Mutating a nanobody against a cyanobacterial DUF86 protein

The target is a DUF86 domain-containing protein from Cyanophyceae, and the sequence used here may be just one domain of it. The site is a mostly helical surface where hydrophobic side chains lie beside acidic and polar ones. The binder is a nanobody, numbered sequentially along its chain rather than by an antibody scheme. None of these binders has been made or assayed, so every structure and outcome is a computed prediction.

Target sequence: MPSREFELRIQDMLTEIEVVEDTVKDLNFETFAQNQQALRVILYGLAVIGEAVAKTIDELETQDSNIPWRQIRGLRNMVIHEYFRVDLVLIWQTIQEDLPMLKESLLHIQNNLRDTK

Starting nanobody: DVQLQESGGGLVQAGGSLRLSCAASGSLISFYRTGWWRQAPGKEREFVARITFLGFISLADSVKGRFTISIDSAENTLALQMNRLKPEDTAVYYCFAQSYSDYWGQGTQVTVSS

In silico complex, binder last:
């Protein structure tokens, strides 16, 4: 059975994805690119997601080995080491294309964990 | 300015396998989307497979279970492993990568004989 800590880390990732989604909800790329406050919220959220994956990667791969957990873990390094040089277009497209797929995968794992089967 | 070069196309019997490769002049991991499209004679170009920046994979329904897409970061190549090929897979296969601009390869012919 997965630990309580694993379940809490899944919830932490889902929470951060929702914060990022809410932050960009009314933005387009141009307004996003000029919004330093939104950018900092997003970078923090991506770093938290990457760190949560790093802490739980063995169990995440047990739950679903088809998800690119190792590359998602790399978000932490991208944010920490590339803070000043972060590519805004890349960040924007990650939010638009990758985060919805990660969210769906995490929800599926969360539902399976609470399933008595 | 990014250039894409496909290789690995050819003629193969139904049920066989081919591996397509796409070499890029720029780093593939810096694109938000890389993948493969194909165009059969007299048909519109259709989606085959895609990898996002974080590595999520999407495959067209017609190729799921038969085709595998991957990026080799060390070799800076995008690959399409095609197994259990069918005559309907016959097409020109195009590599693509997307950043600020869309980049397409010249295409490589895959012909599957019955």
């Amino acid at each position: 059975m997965p630990s309580r800590e694993f379940e809490l880390r899944i919830q932490d990732m889902l929470t951060e994805i929702e914060v990022v989604e809410d932050t960009v909800k009314d933005l387009n790329f141009e307004t996003f690119a000029q919004n330093q406050q939104a950018l900092r919220v997003i970078l923090y959220g991506l770093a938290v997601i990457g760190e949560a994956v790093a802490k739980t990667i063995d169990e995440l791969e047990t739950q679903d080995s088809n998800i690119p957990w190792r590359q998602i873990r790399g978000l932490r390094n991208m944010v920490i080491h590339e803070y000043f040089r972060v590519d805004l277009v890349l960040i924007w497209q990650t939010i638009q294309e990758d985060l919805p797929m990660l969210k769906e995968s995490l929800l599926h794992i969360q539902n399976n964990l609470r399933d008595t089967k | 300015d990014v250039q894409l070069q496909e290789s690995g196309g050819g003629l193969v019997q139904a049920g066989g396998s081919l591996r397509l490769s796409c070499a890029a002049s720029g780093s593939l991991i810096s694109f938000y989307r890389t993948g493969w499209w194909r165009q059969a004679p007299g048909k519109e170009r259709e989606f085959v497979a895609r990898i996002t920046f974080l590595g999520f994979i999407s495959l067209a329904d017609s190729v799921k279970g038969r085709f595998t897409i991957s990026i080799d970061s060390a070799e800076n190549t995008l690959a399409l492993q095609m197994n259990r090929l069918k005559p309907e897979d016959t097409a020109v296969y195009y590599c693509f990568a997307q950043s600020y601009s869309d980049y397409w390869g010249q295409g490589t012919q895959v012909t599957v004989s019955s």

At the start, the binder's CDR2 makes most of the contacts. Its F53, L54 and F56 lie against a largely hydrophobic stretch of the target that includes I67, P68, I72, L75, L90 and M101, and its T52 hydrogen bonds to target D98. In CDR1, Y32 rests on target V89 and Q93, and R33 forms a salt bridge with target E97. Y100 of CDR3 also meets target V89. Mutations always refer to the binder, and each mutant is compared with the parent, the best design up to that point.

The mutant F53V+L54V scores far below the starting nanobody. In the parent, F53 covers target M78 and L90 and makes a backbone hydrogen bond to target Q71, while L54 sits among target I72, L75, T94 and D98. The mutant cannot be placed with confidence, so its contacts are unknown. Two shorter, β-branched side chains may leave this surface poorly filled.

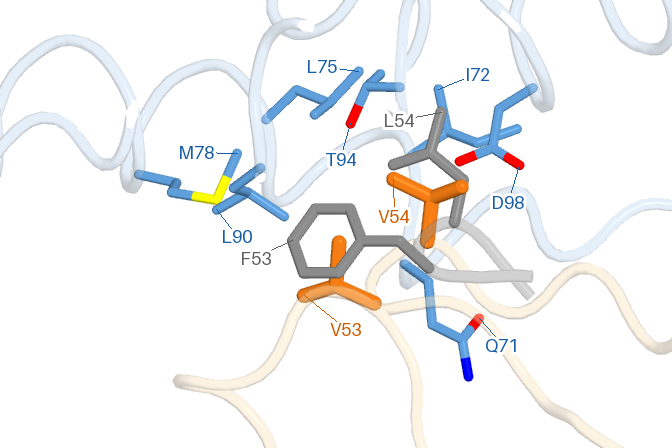
F53V+L54V beside target I72, L75, M78 and L90, with old side chains in gray, new ones in orange and target residues in blue. The close-ups each come from a single predicted structure, whose polar contacts are dashed; the text counts only contacts that most of the models share.

F31M+S58Q is predicted to bind better and becomes the parent. Position 31 in CDR1 has no lasting target contact with either side chain. In CDR2, S58 only grazes target M101, whereas the longer glutamine packs against it. Binder Y32 also gains a hydrogen bond to target D87. The added reach at 58 is a plausible benefit, although the two mutations are not tested apart.

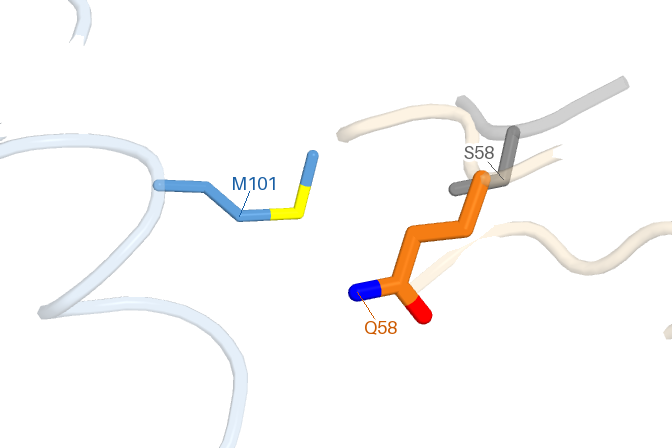
S58Q next to target M101.

With F53P+Y100V, predicted affinity decreases sharply. The parent's F53 still lies on target M78 and L90, and its Y100 now hydrogen bonds to target D87. No reliable pose emerges for the mutant. Proline restricts the backbone and lacks an amide hydrogen, and valine has no hydroxyl to offer an aspartate, so either could contribute.

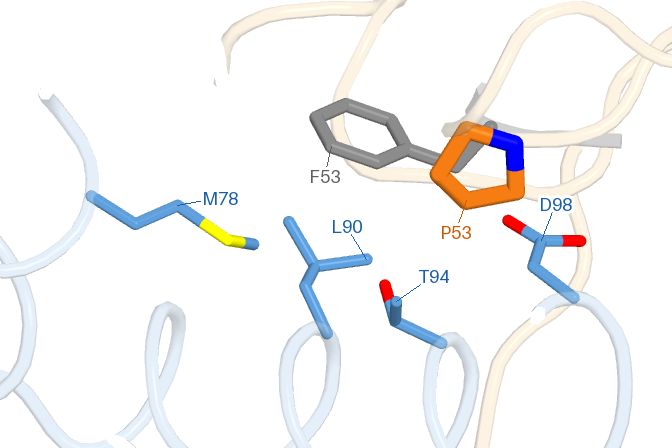
F53P with target M78, L90, T94 and D98.

Y32L+F53Y+L54Y+F56Y comes out far behind in the prediction, with no dependable pose. Leucine cannot keep the hydrogen bond from Y32 to target D87, and all three hydrophobic contact residues of CDR2 become tyrosine. The parent's F56 is surrounded by target I67, P68, I72, M101 and L102, where a buried hydroxyl might find no partner.

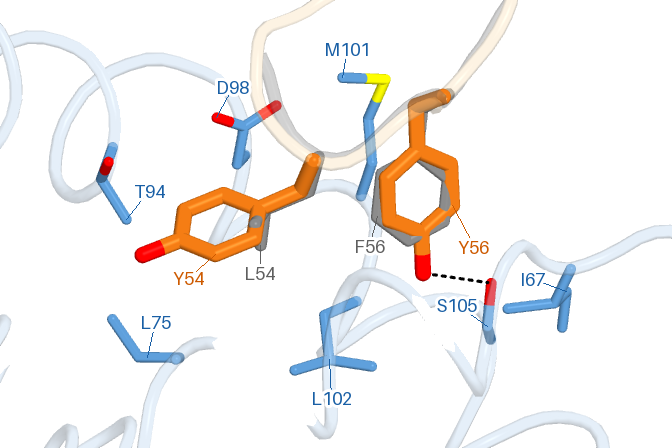
L54Y and F56Y among target I67, L75, D98, M101 and L102.

Y32F+L54F is predicted to bind much worse, and its placement is uncertain. Position 32 keeps its ring but loses the hydroxyl that bonds to target D87. The parent's L54 fits against target I72 and L75 while its backbone hydrogen bonds to target D98. Phenylalanine is also hydrophobic, but its broad, rigid ring may not fit the same space.

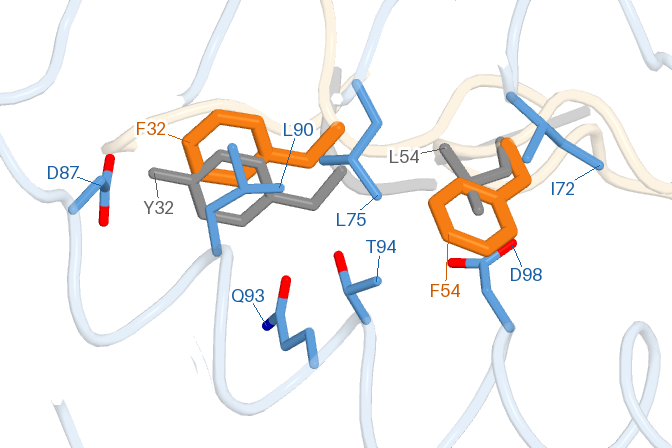
Y32F and L54F with target I72, L75, D87, L90 and D98.

Y32G+Y100L scores below the parent. Both tyrosines hydrogen bond to target D87, and Y32 also covers target V89 and L90. Neither replacement side chain can make such a bond, which may matter in this parent, though the mutant's pose is too uncertain to show what takes their place.

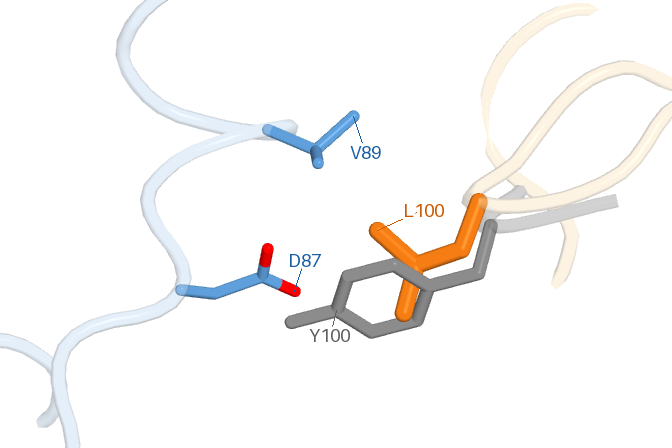
Y100L near target D87 and V89, with the mutant laid onto the parent's pose.

Predicted affinity falls steeply for L54Q+Y100K, and the model finds no convincing pose. Glutamine brings a polar amide to the spot where leucine meets target I72 and L75. Lysine could in principle pair with target D87, as Y100 does through a hydrogen bond, but any such benefit fails to rescue the pair.

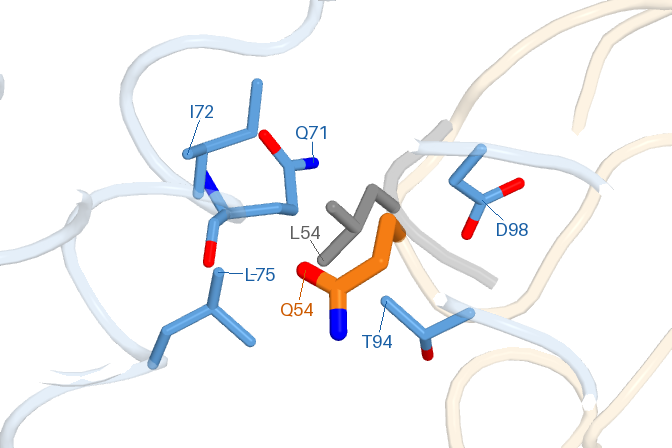
L54Q with target Q71, I72, L75, T94 and D98.

L54F+I57P also scores far below the parent and lacks a trustworthy pose. I57 makes only glancing contact with target M101, but a proline there could reshape CDR2 right beside F56. This is a second setback involving phenylalanine at 54, again with a companion mutation that could share the blame.

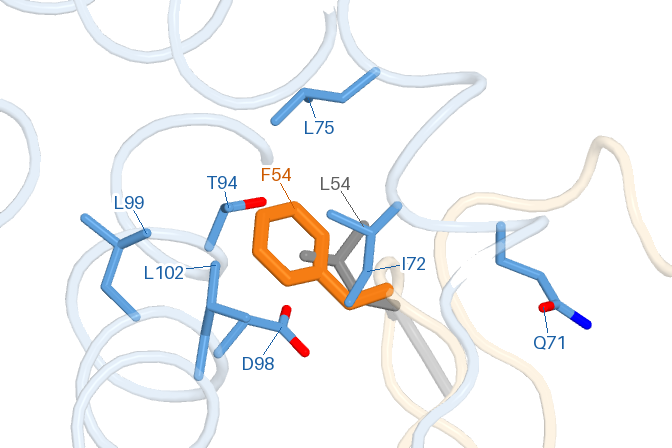
L54F among target I72, L75, D98, L99 and L102.

L54V+G55S is predicted to bind far worse, with no settled pose. Valine has less reach than leucine toward target I72 and L75. The parent's G55 passes close to target P68, Q71 and D98, and serine might crowd them or disfavor a backbone turn that glycine adopts easily.

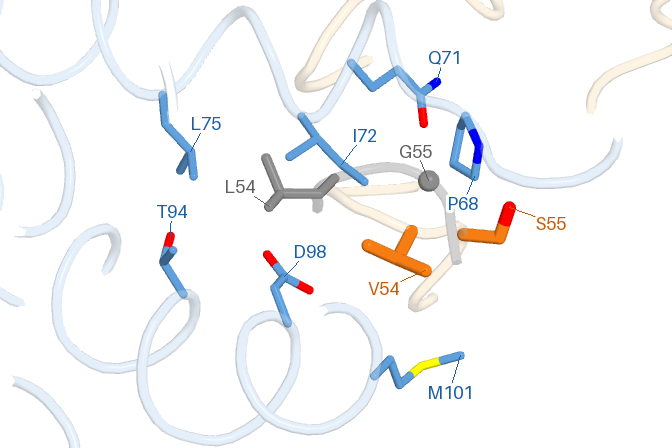
L54V+G55S near target P68, Q71, I72, L75 and D98.

R33A+F53R+L54M+Y100L ends up far behind in the prediction. It removes the side chains that bond to target E97 and D87, from positions 33 and 100, and alters two CDR2 residues that pack against the target. With four mutations and no reliable pose, the loss cannot be assigned to any one of them.

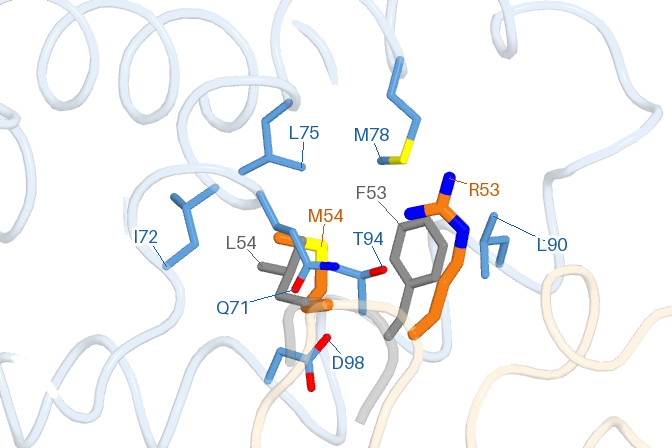
F53R and L54M with target I72, L75, M78, L90 and D98.

For R33S+Q98R, predicted affinity increases, and both mutations are carried forward. The salt bridge from R33 to target E97 gives way to a hydrogen bond from the smaller serine. In CDR3, Q98 only brushes target Q93, while arginine hydrogen bonds to it. The new parent also has a salt bridge from binder R50 to target E97, so that acid still has a positive partner, which may explain why R33 can be spared.

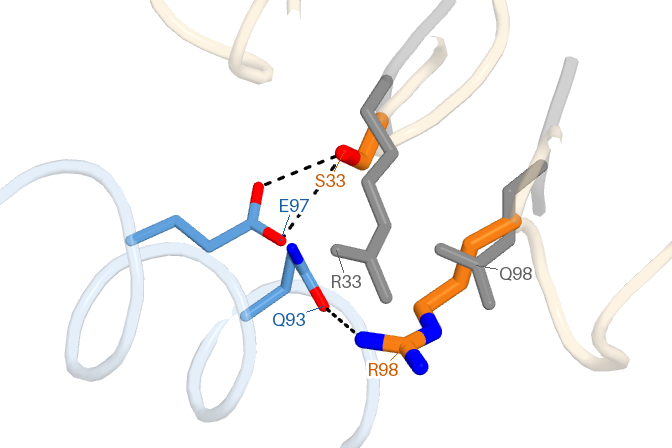
R33S+Q98R facing target Q93 and E97.

F53R+Y100L scores far below this new parent. Arginine packs on target L90, as F53 does, and leucine packs on target V89, which Y100 now hardly reaches. Binder R98 exchanges its hydrogen bond to target Q93 for a salt bridge with target E97, and binder L54 loses contact with target I72. These modest shifts do not clearly explain so large a drop.

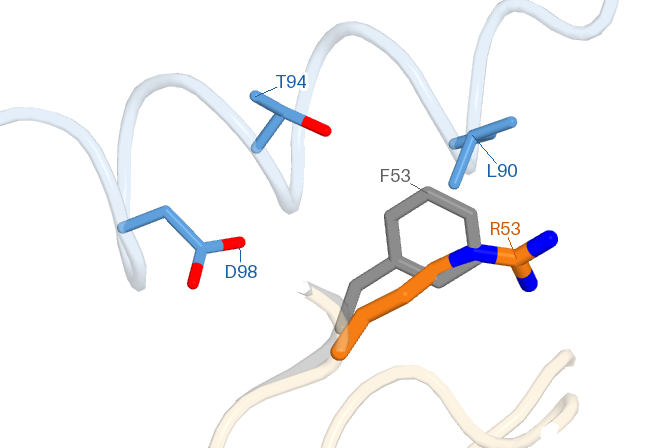
F53R beside target L90, T94 and D98.

L54N+F56V is predicted to bind much worse and cannot be positioned reliably. The parent's L54 contacts target Q71, I72, L75 and D98, and its F56 spans the patch from target I67 to L102. A polar asparagine and a small valine probably give up much of that hydrophobic packing.

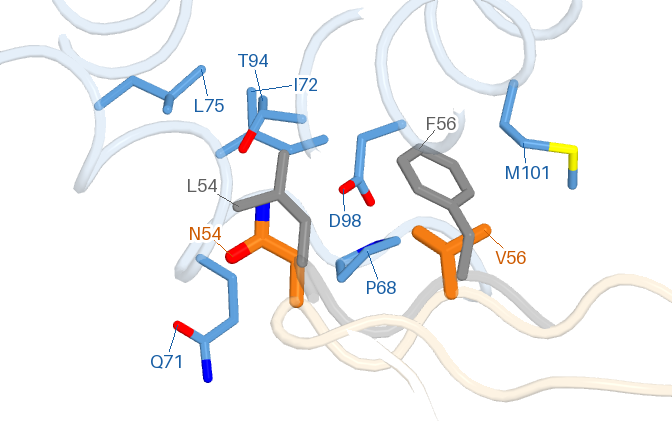
L54N+F56V near target P68, I72, L75 and M101, with the mutant superposed on the parent's pose.

S33G+L54I comes out behind in the prediction. Glycine loses the serine's hydrogen bond to target E97. Isoleucine keeps contact with target I72, L75 and D98 and touches target P68 in place of Q71, but the backbone hydrogen bond to D98 disappears. Even an isomer of leucine may therefore shift the loop, though either lost bond could account for the result.

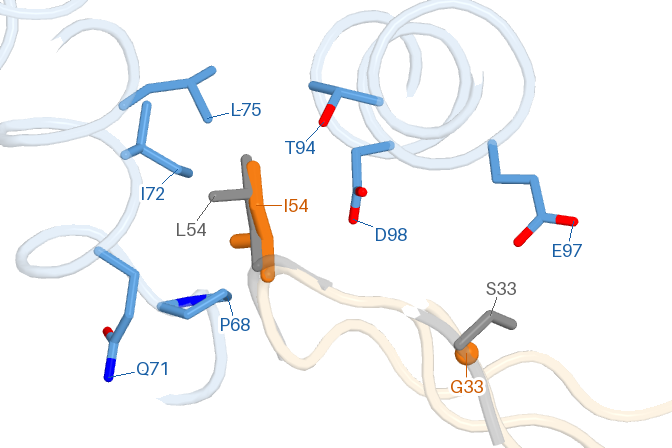
S33G+L54I with target P68, I72, L75, E97 and D98.

Predicted affinity decreases with Y32F+T52H. F32 packs on target V89, L90 and Q93 but no longer bonds to target D87. H52 leans on target M101, abandoning the threonine's hydrogen bond to target D98 and its contact with E97. Binder R50 loses its salt bridge to target E97, and binder R98 its bond to target Q93. New packing, including binder L54 on target T94, apparently does not repay these polar losses.

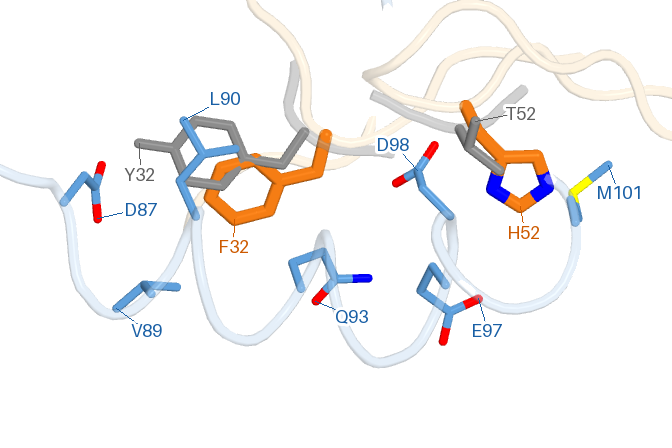
Y32F+T52H with target D87, V89, L90, E97, D98 and M101.

T52N+F53V+L54F+Y100R scores far below the parent, without a credible pose. Three consecutive CDR2 residues change, including both that hydrogen bond to target D98, while Y100 has little contact to lose. Disruption of CDR2 is a reasonable guess, but no single mutation is isolated.

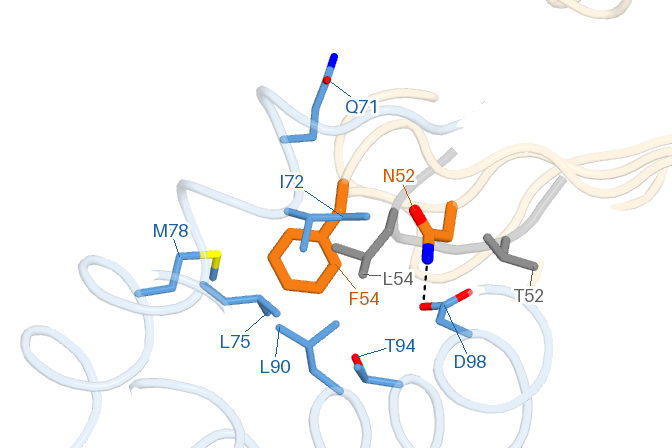
T52N and L54F among target I72, L75, L90, T94 and D98.

I29T+Y32G+F53R+Y100L is predicted to bind far better and becomes the parent. Position 29 has no stable target contact before or after. G32 gives up the tyrosine's contacts with target D87, V89 and L90 and only skims target Q93 and E97. R53 packs on target L90, presumably through its aliphatic stem, and L100 now reaches target F29 as well as V89. Binder S99 gains a hydrogen bond to target Q93 as binder R98 loses one, and binder S33 packs against target E97. Binder L54 loses contact with target I72, and binder R50 no longer packs on E97, though their salt bridge survives.

F53R+Y100L alone scores far below the same parent, so the reversal comes from adding I29T+Y32G. Removing the tyrosine ring may give CDR3 room to settle against the target. Yet Y32G+Y100L scores below an earlier parent, so the benefit appears to depend on the surrounding residues.

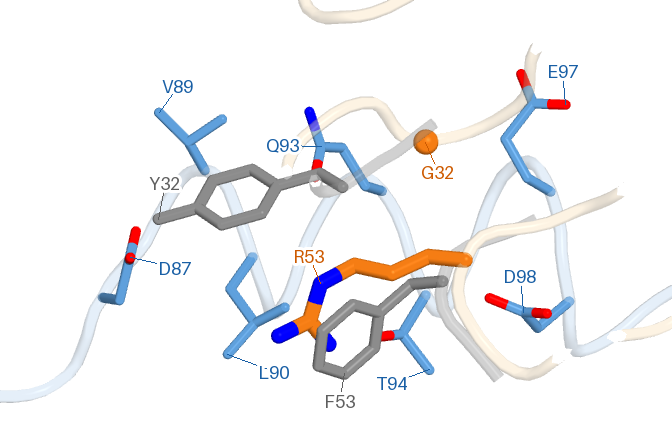
Y32G and F53R with target D87, V89, L90, Q93 and E97.

T52K+F56M falls far behind in the prediction, and its pose is unresolved. Lysine might seem suited to target E97 and D98, but it is much longer than the threonine that fits against them. Methionine stays hydrophobic yet lacks the flat ring that F56 lays across target I67, P68, I72, M101 and L102.

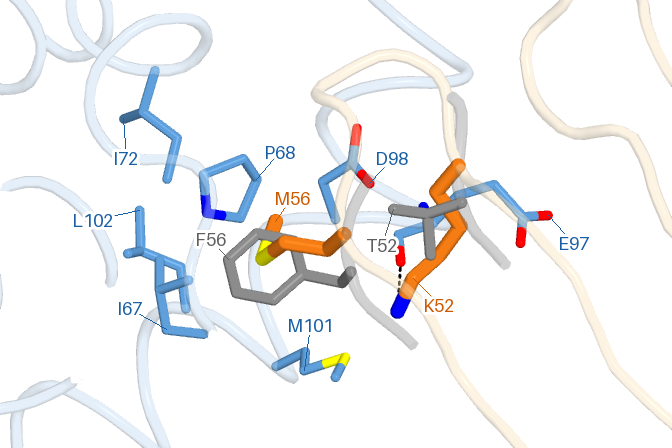
T52K+F56M with target I67, I72, E97, D98 and M101.

G32D+I57L is predicted to bind far worse and yields no reliable pose. Aspartate adds a side chain and a negative charge where glycine lies close to target Q93 and E97, so crowding or repulsion is plausible. I57 only grazes target M101, but an effect of the leucine cannot be excluded.

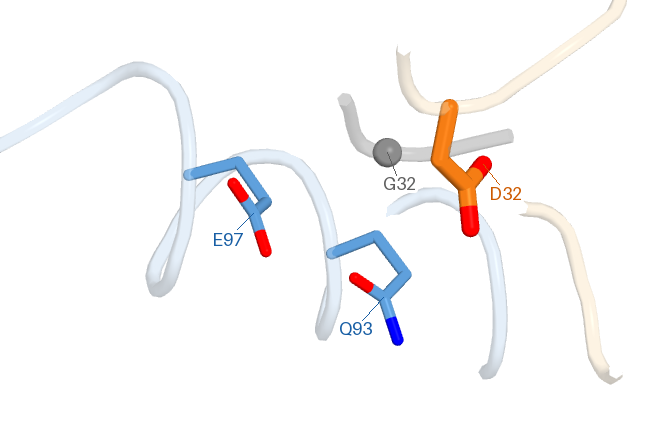
G32D beside target Q93 and E97.

The best design overall carries I29T+F31M+Y32G+R33S+F53R+S58Q+Q98R+Y100L. It scores far above the starting nanobody and has a confidently predicted interface.

Final nanobody: DVQLQESGGGLVQAGGSLRLSCAASGSLTSMGSTGWWRQAPGKEREFVARITRLGFIQLADSVKGRFTISIDSAENTLALQMNRLKPEDTAVYYCFARSLSDYWGQGTQVTVSS

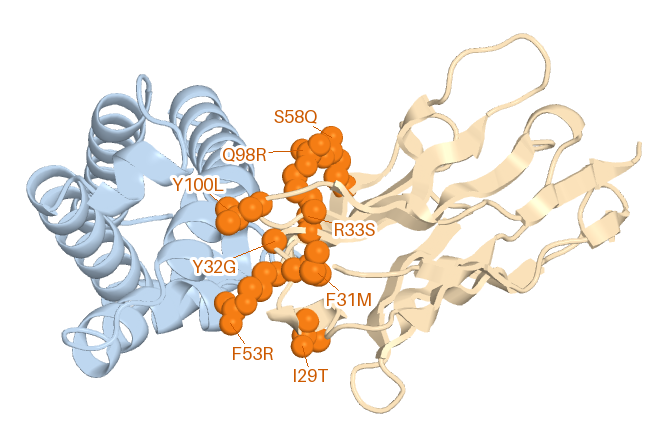
The final complex, with the target in pale blue, the binder in pale orange and side chains that differ from the start as orange spheres.

Against this target, the predictions favor a CDR2 that keeps T52, L54 and F56. The aromatic F56 covers the hydrophobic patch of target I67, P68, I72, M101 and L102, while the small, polar T52 and the backbone of L54 hydrogen bond to target D98. Every mutant that changes one of these three scores below its parent, although each also carries other mutations. Position 53 packs on target L90, with phenylalanine or, in the final combination, arginine.

Around target E97, the predictions favor positive and hydrogen-bonding partners: binder R50 and R98 form salt bridges, and S33 adds a hydrogen bond. In CDR3, S99 bonds to target Q93 and the hydrophobic L100 packs on target F29 and V89, an arrangement seen with glycine at binder position 32. The predictions argue against polar, bulkier or β-branched replacements for L54, loss of the F56 ring, long side chains at 52, prolines at 53 or 57, and probably an acid at 32. Positions 32, 53 and 100 are best judged together, since mutations that score poorly in one combination score well in another.